Side-chain substitutions in a minibinder against a lipocalin-like protein

The site on this target, a lipocalin-like domain-containing protein from Planctomycetaceae, posed a problem of mixed chemistry. Its strands and loops placed hydrophobic side chains beside charged ones, so a binder had to cover the former without leaving the latter short of water or a partner. All structures, and all effects on binding, were computed rather than measured.

Target sequence: MKHIVLLAAILFCGTTAFSAEPAPEEDYQILEGKWTRNDKDSNGAPLRIEQELTEQVSKFRVYDASGQVIHAHEAKFRLQRMSDAKLFTYYDLKVLAGPNKGKIQKAPRSFIYRVKKHQFIQVEGILIDDKTPLRMTVWWKVKPPAPKPEV

Starting binder, 91 residues: ESSEEQAIMLVSILFGLPAEEFDNLEEAIEALAEKHPPNKIEGDTFIYTNEIDGVEIIVSVSAREEDDSIVYEASVKSGKKVMSGTERKKA

Backbone model:
Amino acid sequence: MKHIVLLAAILFCGTTAFSAEPAPEEDYQILEGKWTRNDKDSNGAPLRIEQELTEQVSKFRVYDASGQVIHAHEAKFRLQRMSDAKLFTYYDLKVLAGPNKGKIQKAPRSFIYRVKKHQFIQVEGILIDDKTPLRMTVWWKVKPPAPKPEV
Amino acid sequence: ESSEEQAIMLVSILFGLPAEEFDNLEEAIEALAEKHPPNKIEGDTFIYTNEIDGVEIIVSVSAREEDDSIVYEASVKSGKKVMSGTERKKA
């Protein structure tokens, strides 16, 4: 199986399952807006993380327990599909606040994602040569449409 | 998040399955089998592979009886990294 599939993939289907295709336009529309999640610093103190996605730009901010911005960056992004997975690729990252202010990361980085209405899921640690464990991060949309009808 | 919930999500995301529609690991495993034939079967274990951006991902799933229950298990492997989840369901 491996030898036959490899031969076919190399010779005439070199772009099939491995080709990047554009993600559905709907995903850009669903991702449009502000997303938040909670985290903790190395001392266990709470962090609130926000990411705003508009016009293929990610504006990312980390807030400490006092509400102070301790990190911010901006990056361009694009969405792609490879095989059955969807990739969020960010690039041209610029650090706007925090210890690394002024640093730039030009090279693209990717994670696998899924998005539906109020939930955006990010999976890291799969696509890169790995110093990072597998990590699944869940973002929730800020100001979702009517989360609870009860008053 | 339980290891079962994480396994459901990873299997679903890696194979383009509707993760939010599954109530348990059994359902995610069944949906995977419906969408993809297994690449290999080793005993009670069904092995599914995907390749994403040049990285091979291996999903191994099994269902076995233990006492009066069925234990469903899934593991996701990427390089040397493994994440697993289990569900025990009374038969």
């Amino acid at each position: 199986m491996k030898h036959i599939v490899l031969l076919a993939a190399i010779l005439f289907c070199g772009t099939t399952a491995f080709s990047a295709e554009p993600a559905p336009e709907e995903d850009y529309q669903i991702l449009e807006g502000k997303w938040t999640r909670n985290d903790k610093d190395s001392n266990g103190a709470p962090l609130r993380i926000e990411q705003e996605l508009t016009e293929q730009v990610s504006k990312f901010r980390v807030y400490d327990a006092s509400g102070q911005v301790i990190h911010a960056h901006e990056a361009k992004f694009r969405l792609q599909r490879m095989s059955d997975a969807k990739l969020f690729t960010y690039y041209d990252l610029k650090v706007l606040a925090g210890p690394n202010k002024g640093k730039i990361q030009k090279a693209p980085r990717s994670f696998i994602y899924r998005v539906k209405k109020h939930q955006f899921i990010q999976v890291e640690g799969i696509l890169i040569d790995d110093k990072t464990p597998l990590r699944m991060t869940v973002w929730w949309k800020v100001k979702p449409p009517a989360p609870k009808p009860e008053v | 998040e339980s290891s079962e919930e994480q396994a459901i999500m990873l299997v679903s995301i890696l194979f383009g399955l509707p993760a939010e529609e599954f109530d348990n690991l059994e359902e995610a495993i069944e949906a995977l089998a419906e969408k993809h034939p297994p690449n290999k079967i080793e005993g009670d274990t069904f092995i599914y592979t995907n390749e994403i951006d040049g990285v091979e991902i291996i999903v191994s799933v099994s269902a076995r009886e233990e006492d009066d229950s069925i234990v469903y298990e899934a593991s996701v492997k990427s390089g040397k990294k493994v994440m697993s989840g289990t569900e025990r369901k009374k038969a």

Each trial made substitutions in the best binder so far, called the parent sequence.

Trial 1 made F15S/H36K. Binder Phe15 grazed target Asp84, and His36 hydrogen-bonded to it. Applied to this binder, the pair was predicted to be neutral for binding and was not kept. Lys36 formed a salt bridge with Asp84, perhaps just trading one polar contact for another.

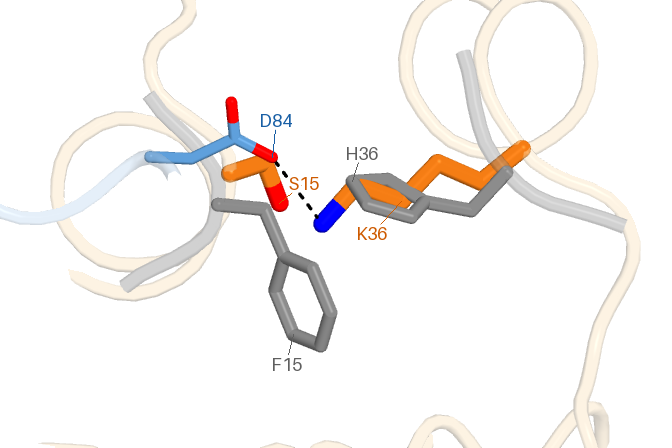
H36K and F15S near target Asp84, with old side chains gray, new ones orange and target residues blue. Here and below, any dashes link polar atoms that lie close in one sampled model; a bond that most other predictions lack is treated as absent in the text.

Trial 2 made A19G/S78T. Binder Ala19 brushed target Arg114, while Ser78, in strand 4, lay against target Ile126 and hydrogen-bonded to its backbone. Versus the parent sequence, the variant was predicted to bind better, and replaced it. Thr78 kept the packing without the bond, and binder Ser12 gained hydrogen bonds to Arg114. Neither substitution could be credited alone.

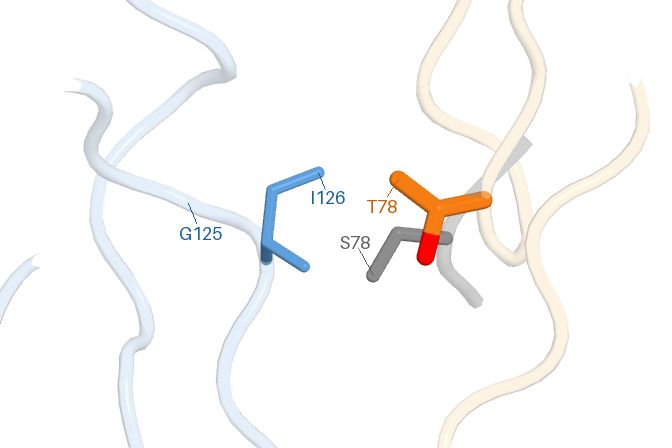
S78T beside target Gly125 and Ile126.

Trial 3 made L10Q/P18E/N50D. Binder Leu10, in helix 1, contacted target Val123 and Leu134, Pro18 grazed target Arg114, and Asn50 hydrogen-bonded to target Asp84. The change seemed to hurt predicted binding greatly, and no reliable complex emerged. A polar amide on hydrophobic surface, or a carboxylate beside Asp84, could have been responsible.

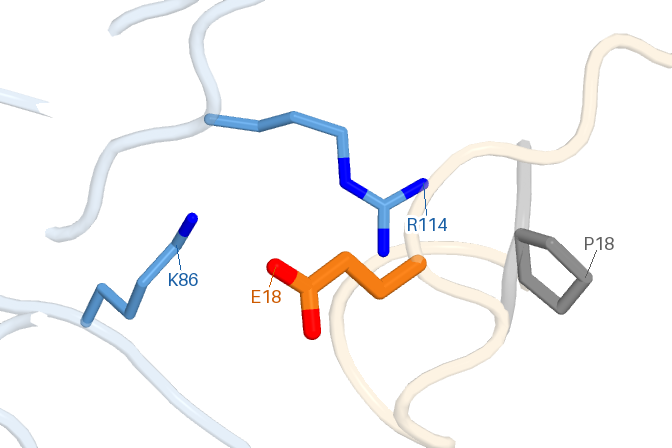
P18E laid onto the parent's pose, with target Lys86 and Arg114.

Trial 4 made F15K/L17I/D53S. Binder Phe15 grazed target Asp84, and the Leu17 backbone hydrogen-bonded to target Arg114. Binder Asp53 touched target Met82, Leu127 and Ile128, bonding to the Ile128 backbone. The set was predicted to be strongly detrimental to binding. Without a dependable pose, the cause stayed unresolved.

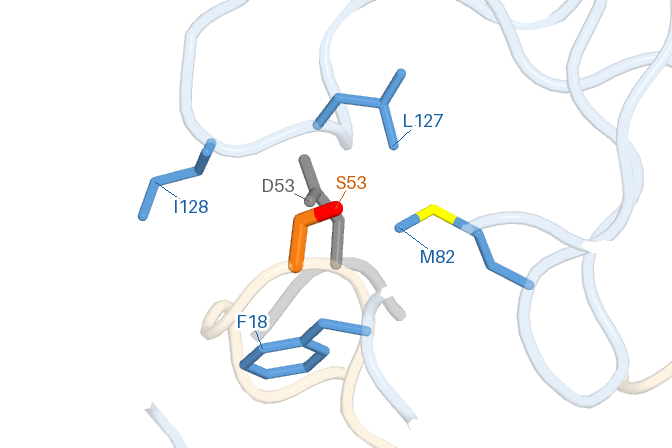
D53S among target Met82, Leu127 and Ile128.

Trial 5 made F15Q/V55F. Binder Phe15 lay at the edge of target Asp84, and Val55, in strand 3, rested on target Ile128. Versus the parent sequence, predicted binding was much worse, with no credible placement. Since serine had been tolerated at position 15 in trial 1, the bulky ring at 55 was the likelier cause.

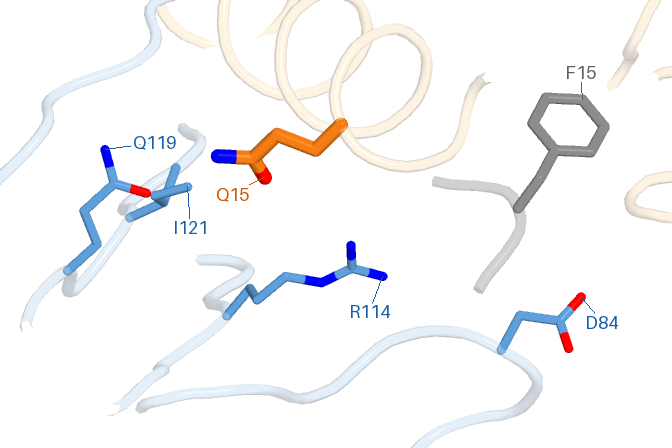
F15Q laid onto the parent's pose, with target Asp84 and Arg114.

Trial 6 made N50L in strand 2, where binder Asn50 hydrogen-bonded to target Asp84. The change seemed to help predicted binding greatly and was carried forward. Leu50 had no stable target contact, but binder Ile52, Asp53 and Leu10 gained packing against target Leu127, Leu87 and Met136, respectively. The benefit was probably indirect, perhaps because leucine suits a strand better than asparagine and steadied its neighbours.

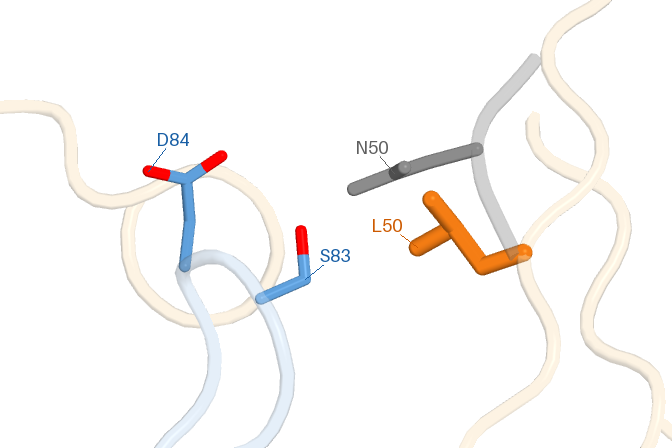
N50L near target Ser83 and Asp84.

Trial 7 made L14F in helix 1, where binder Leu14 rested on target Ile126. The substitution was predicted to be strongly detrimental to binding. Phe14 also reached target Ile112, but binder Leu10 lost target Val123 and the Ser12 backbone lost its bond to target Arg114. The larger ring may have disturbed the seating of the helix.

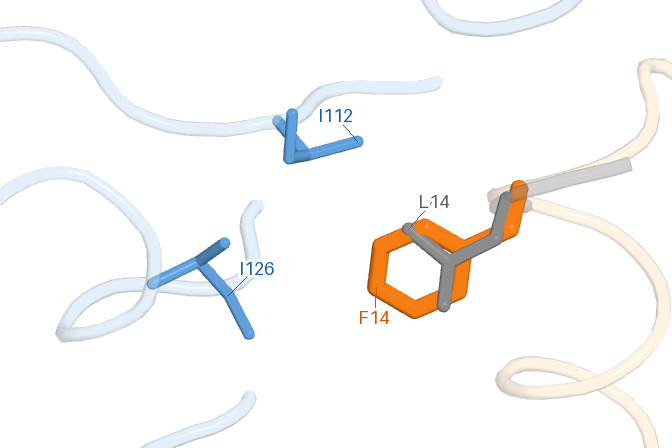
L14F against target Ile112 and Ile126.

Trial 8 made H36F/A63K/T78V. Binder His36 grazed target Asp84, Ala63 had no lasting contact, and Thr78 lay against target Ile126, bonding to its backbone in this parent. Versus the parent sequence, the variant was predicted to bind much worse. The binder shifted, and Val78 kept the packing but had no hydroxyl for the bond. That loss may have contributed, though it was not isolated.

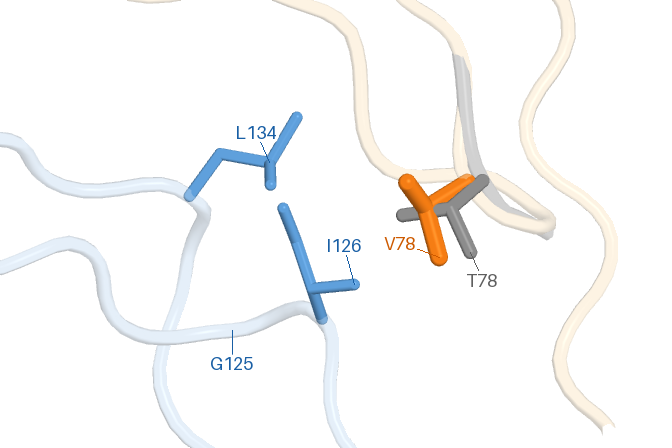
T78V near target Gly125, Ile126 and Leu134, with the old binder laid onto the new pose.

Trial 9 made E51M/D53E/V55I. Binder Glu51 had no regular partner, Asp53 touched target Met82 and Leu87, and Val55 touched target Leu127. The change seemed to do little to predicted binding and was not kept. Glu53 retained Leu87 and hydrogen-bonded to target Ser110, Ile55 retained Leu127, and Met51 only skimmed the target. The two conservative replacements apparently served much as the originals had.

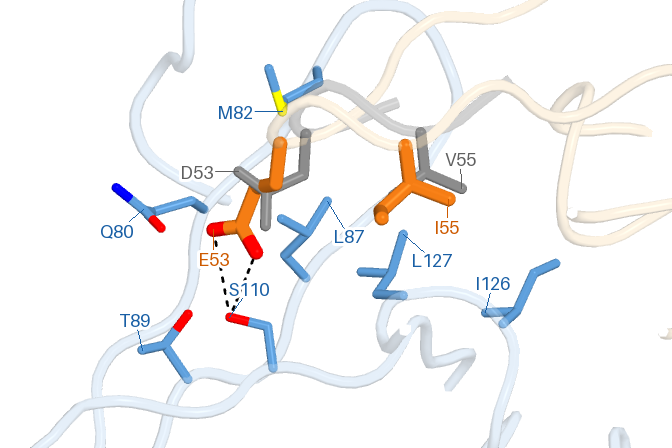
D53E and V55I with target Met82, Leu87, Ser110 and Leu127.

Trial 10 made E1M/I13M/T78S. Binder Glu1 had no stable contact, Ile13 lay against target Arg114, Ile121 and Val123, and Thr78 touched and hydrogen-bonded to target Ile126. The set was predicted to be beneficial for binding and entered the parent sequence. Met1 reached target Met136, Met13 added target Ile112 and Tyr113, and Ser78 preserved both Ile126 interactions. Long, flexible methionines plausibly covered more surface, although no single substitution could take the credit.

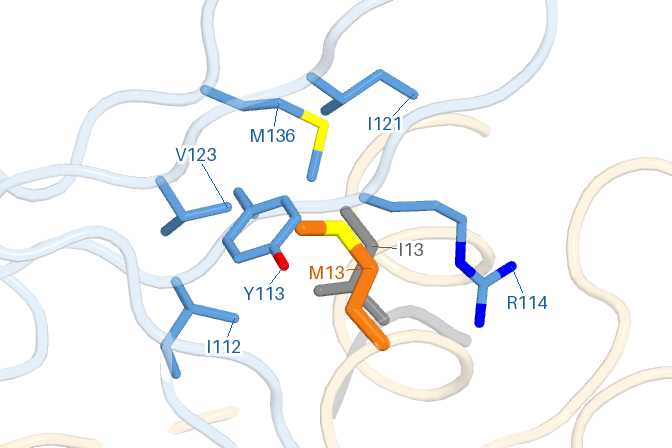
I13M among target Ile112, Tyr113, Arg114, Ile121 and Val123.

Trial 11 made M13V, where binder Met13 spanned target Ile112, Tyr113, Arg114, Ile121 and Val123. Versus the parent sequence, predicted binding was much worse. Val13 held only Ile112, and binder Met1 and Gln6 both lost target Met136. Valine, smaller than methionine or isoleucine and poorly suited to helices, probably underfilled the position.

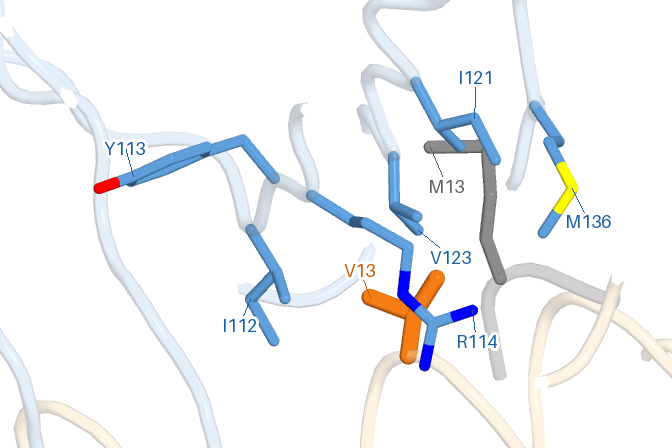
M13V with target Ile112, Arg114, Val123 and Met136.

Trial 12 made M13V/G16S/E51N. Binder Met13 covered the same patch, Gly16 grazed target Asp84 and Arg114, and Glu51 brushed target Ala17. The change seemed to hurt predicted binding greatly. Ser16 hydrogen-bonded to the Asp84 backbone, and this time Val13 kept all of its predecessor's partners except Ile112. The contacts explained little, but trial 11 pointed to the valine.

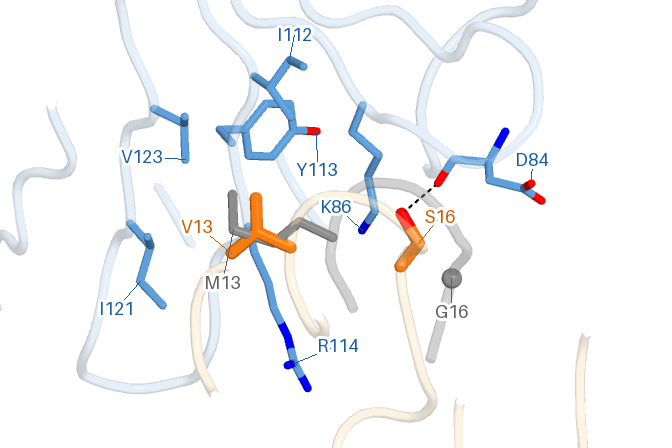
M13V and G16S with target Asp84, Tyr113, Arg114 and Ile121.

Trial 13 made L10V/S78L/K81L. Binder Leu10 touched target Val123 and Ile126, and Ser78 bonded to the Ile126 backbone. Binder Lys81, in strand 5, hydrogen-bonded to the backbone of target Gly125, Ile128 and Thr132. The set was predicted to be strongly detrimental to binding. The binder moved, Val10 kept only Val123, Leu78 merely packed, and Leu81 had no lasting contact. Leucine side chains cannot donate hydrogen bonds, which likely loosened the hold on this target loop.

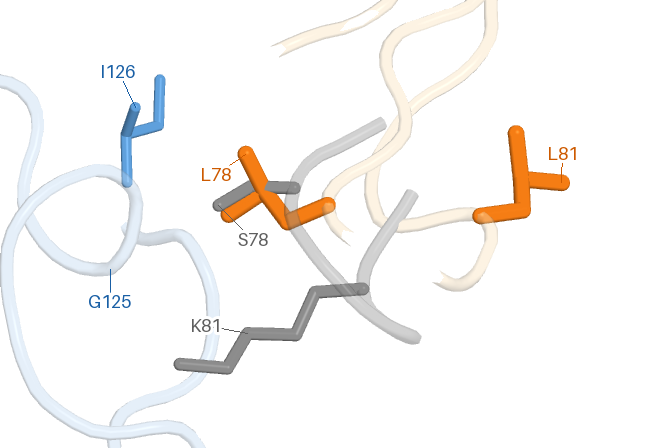
K81L and S78L near target Gly125 and Ile126, with the old binder laid onto the new pose.

Trial 14 made S12Y/F15K/I52W. The binder's Ser12 backbone bonded to target Arg114, Phe15 grazed target Asp84, and Ile52 sat among target Met82, Leu87 and Leu127. Versus the parent sequence, the variant was predicted to bind much worse and could not be placed reliably. Tryptophan may have overfilled that cluster, though the other substitutions remained suspects.

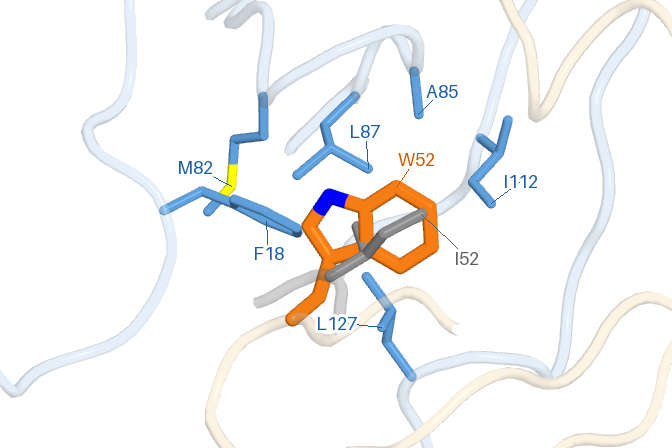
I52W among target Met82, Leu87 and Leu127.

Trial 15 made Q6A/L14D/D53P. Binder Gln6 touched target Met136, Leu14 lightly met target Asp84, Ala85, Ile112 and Ile126, and binder Asp53 contacted target Met82 and Leu87. The change seemed to hurt predicted binding greatly, leaving no trustworthy pose. A carboxylate among hydrophobic groups and near Asp84 was a plausible cause, as was proline restricting the binder's loop.

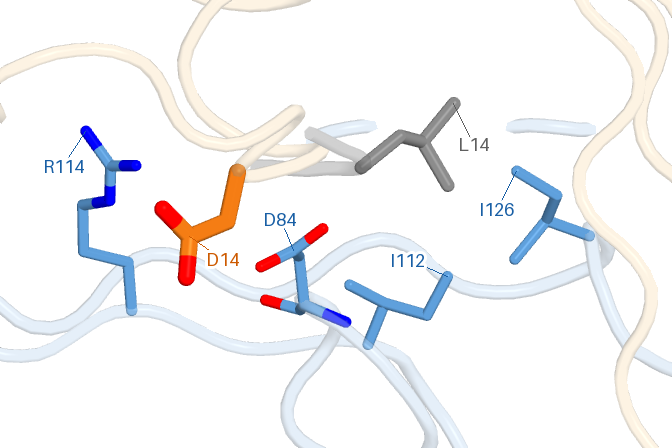
L14D laid onto the parent's pose, with target Asp84, Ile112 and Ile126.

Trial 16 made E20S/I52A. Binder Glu20 formed salt bridges with target Arg114 and Lys116, and Ile52 contacted target Met82, Leu87 and Leu127. The pair was predicted to be detrimental to binding. Ser20 made only a hydrogen bond to Lys116, and Ala52 scarcely reached Met82 and Leu127. Lost charge pairing and lost packing could each have contributed.

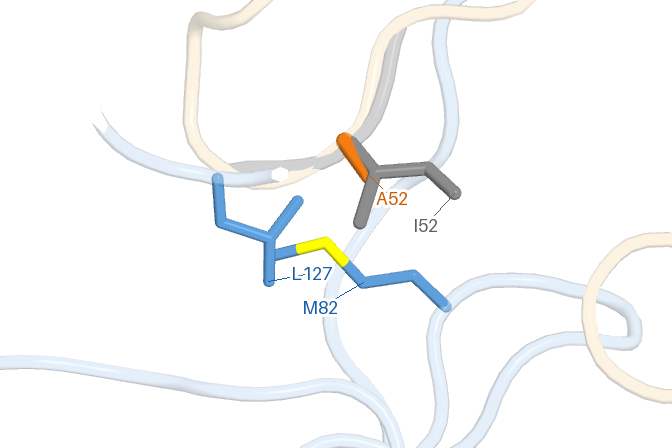
I52A near target Met82 and Leu127, with the old binder laid onto the new pose.

Trial 17 made L14A, where binder Leu14 lightly met target Asp84, Ala85, Ile112 and Ile126. Versus the parent sequence, predicted binding was much worse. Ala14 grazed only Ala85. Such faint contacts hardly explained so large a drop, but together with L14F the result suggested that leucine's size mattered, perhaps for supporting the helix.

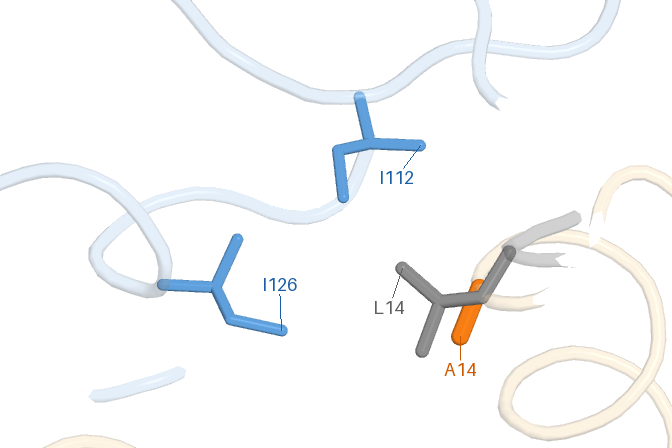
L14A near target Ile112 and Ile126.

The best design overall came from trial 10 and carried E1M/I13M/A19G/N50L, position 78 having returned to serine. It was predicted to bind much better than the starting binder, with a confidently modelled interface.

Final sequence: MSSEEQAIMLVSMLFGLPGEEFDNLEEAIEALAEKHPPNKIEGDTFIYTLEIDGVEIIVSVSAREEDDSIVYEASVKSGKKVMSGTERKKA

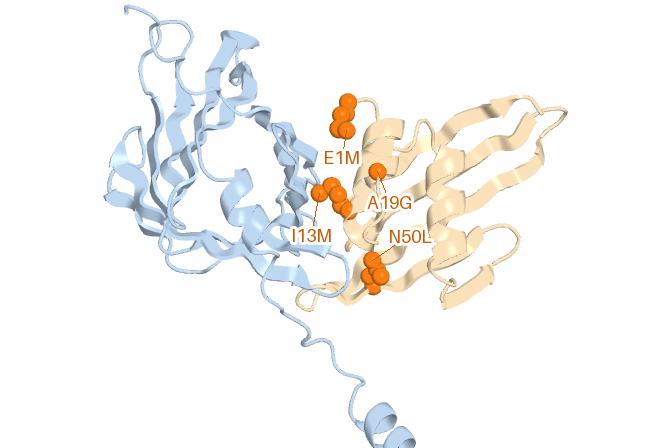
The final complex, with the target pale blue, the binder pale orange and side chains differing from the start as orange spheres.

The predictions favored a binder whose first helix laid aliphatic side chains across target Ile112, Ile121, Val123 and Ile126, with a long methionine at 13 and leucines at 10 and 14, while binder Met1, Gln6 and Met9 covered target Met136. Around target Met82, Leu87 and Leu127, they favored medium-sized hydrophobic residues at binder positions 52 and 55, supported by leucine at 50. The preferred designs also kept polar anchors: an acid at 20 for target Arg114 and Lys116, and a small hydroxyl side chain at 78 and lysine at 81 for the backbone of the target loop from Gly125 to Thr132.

The clearest things to avoid, by prediction, were valine at 13 and phenylalanine or alanine at 14. On the weaker evidence of combined substitutions, the predictions also disfavored aromatic bulk at 52 or 55, polar residues at 10 or 14, and removal of the polar anchors.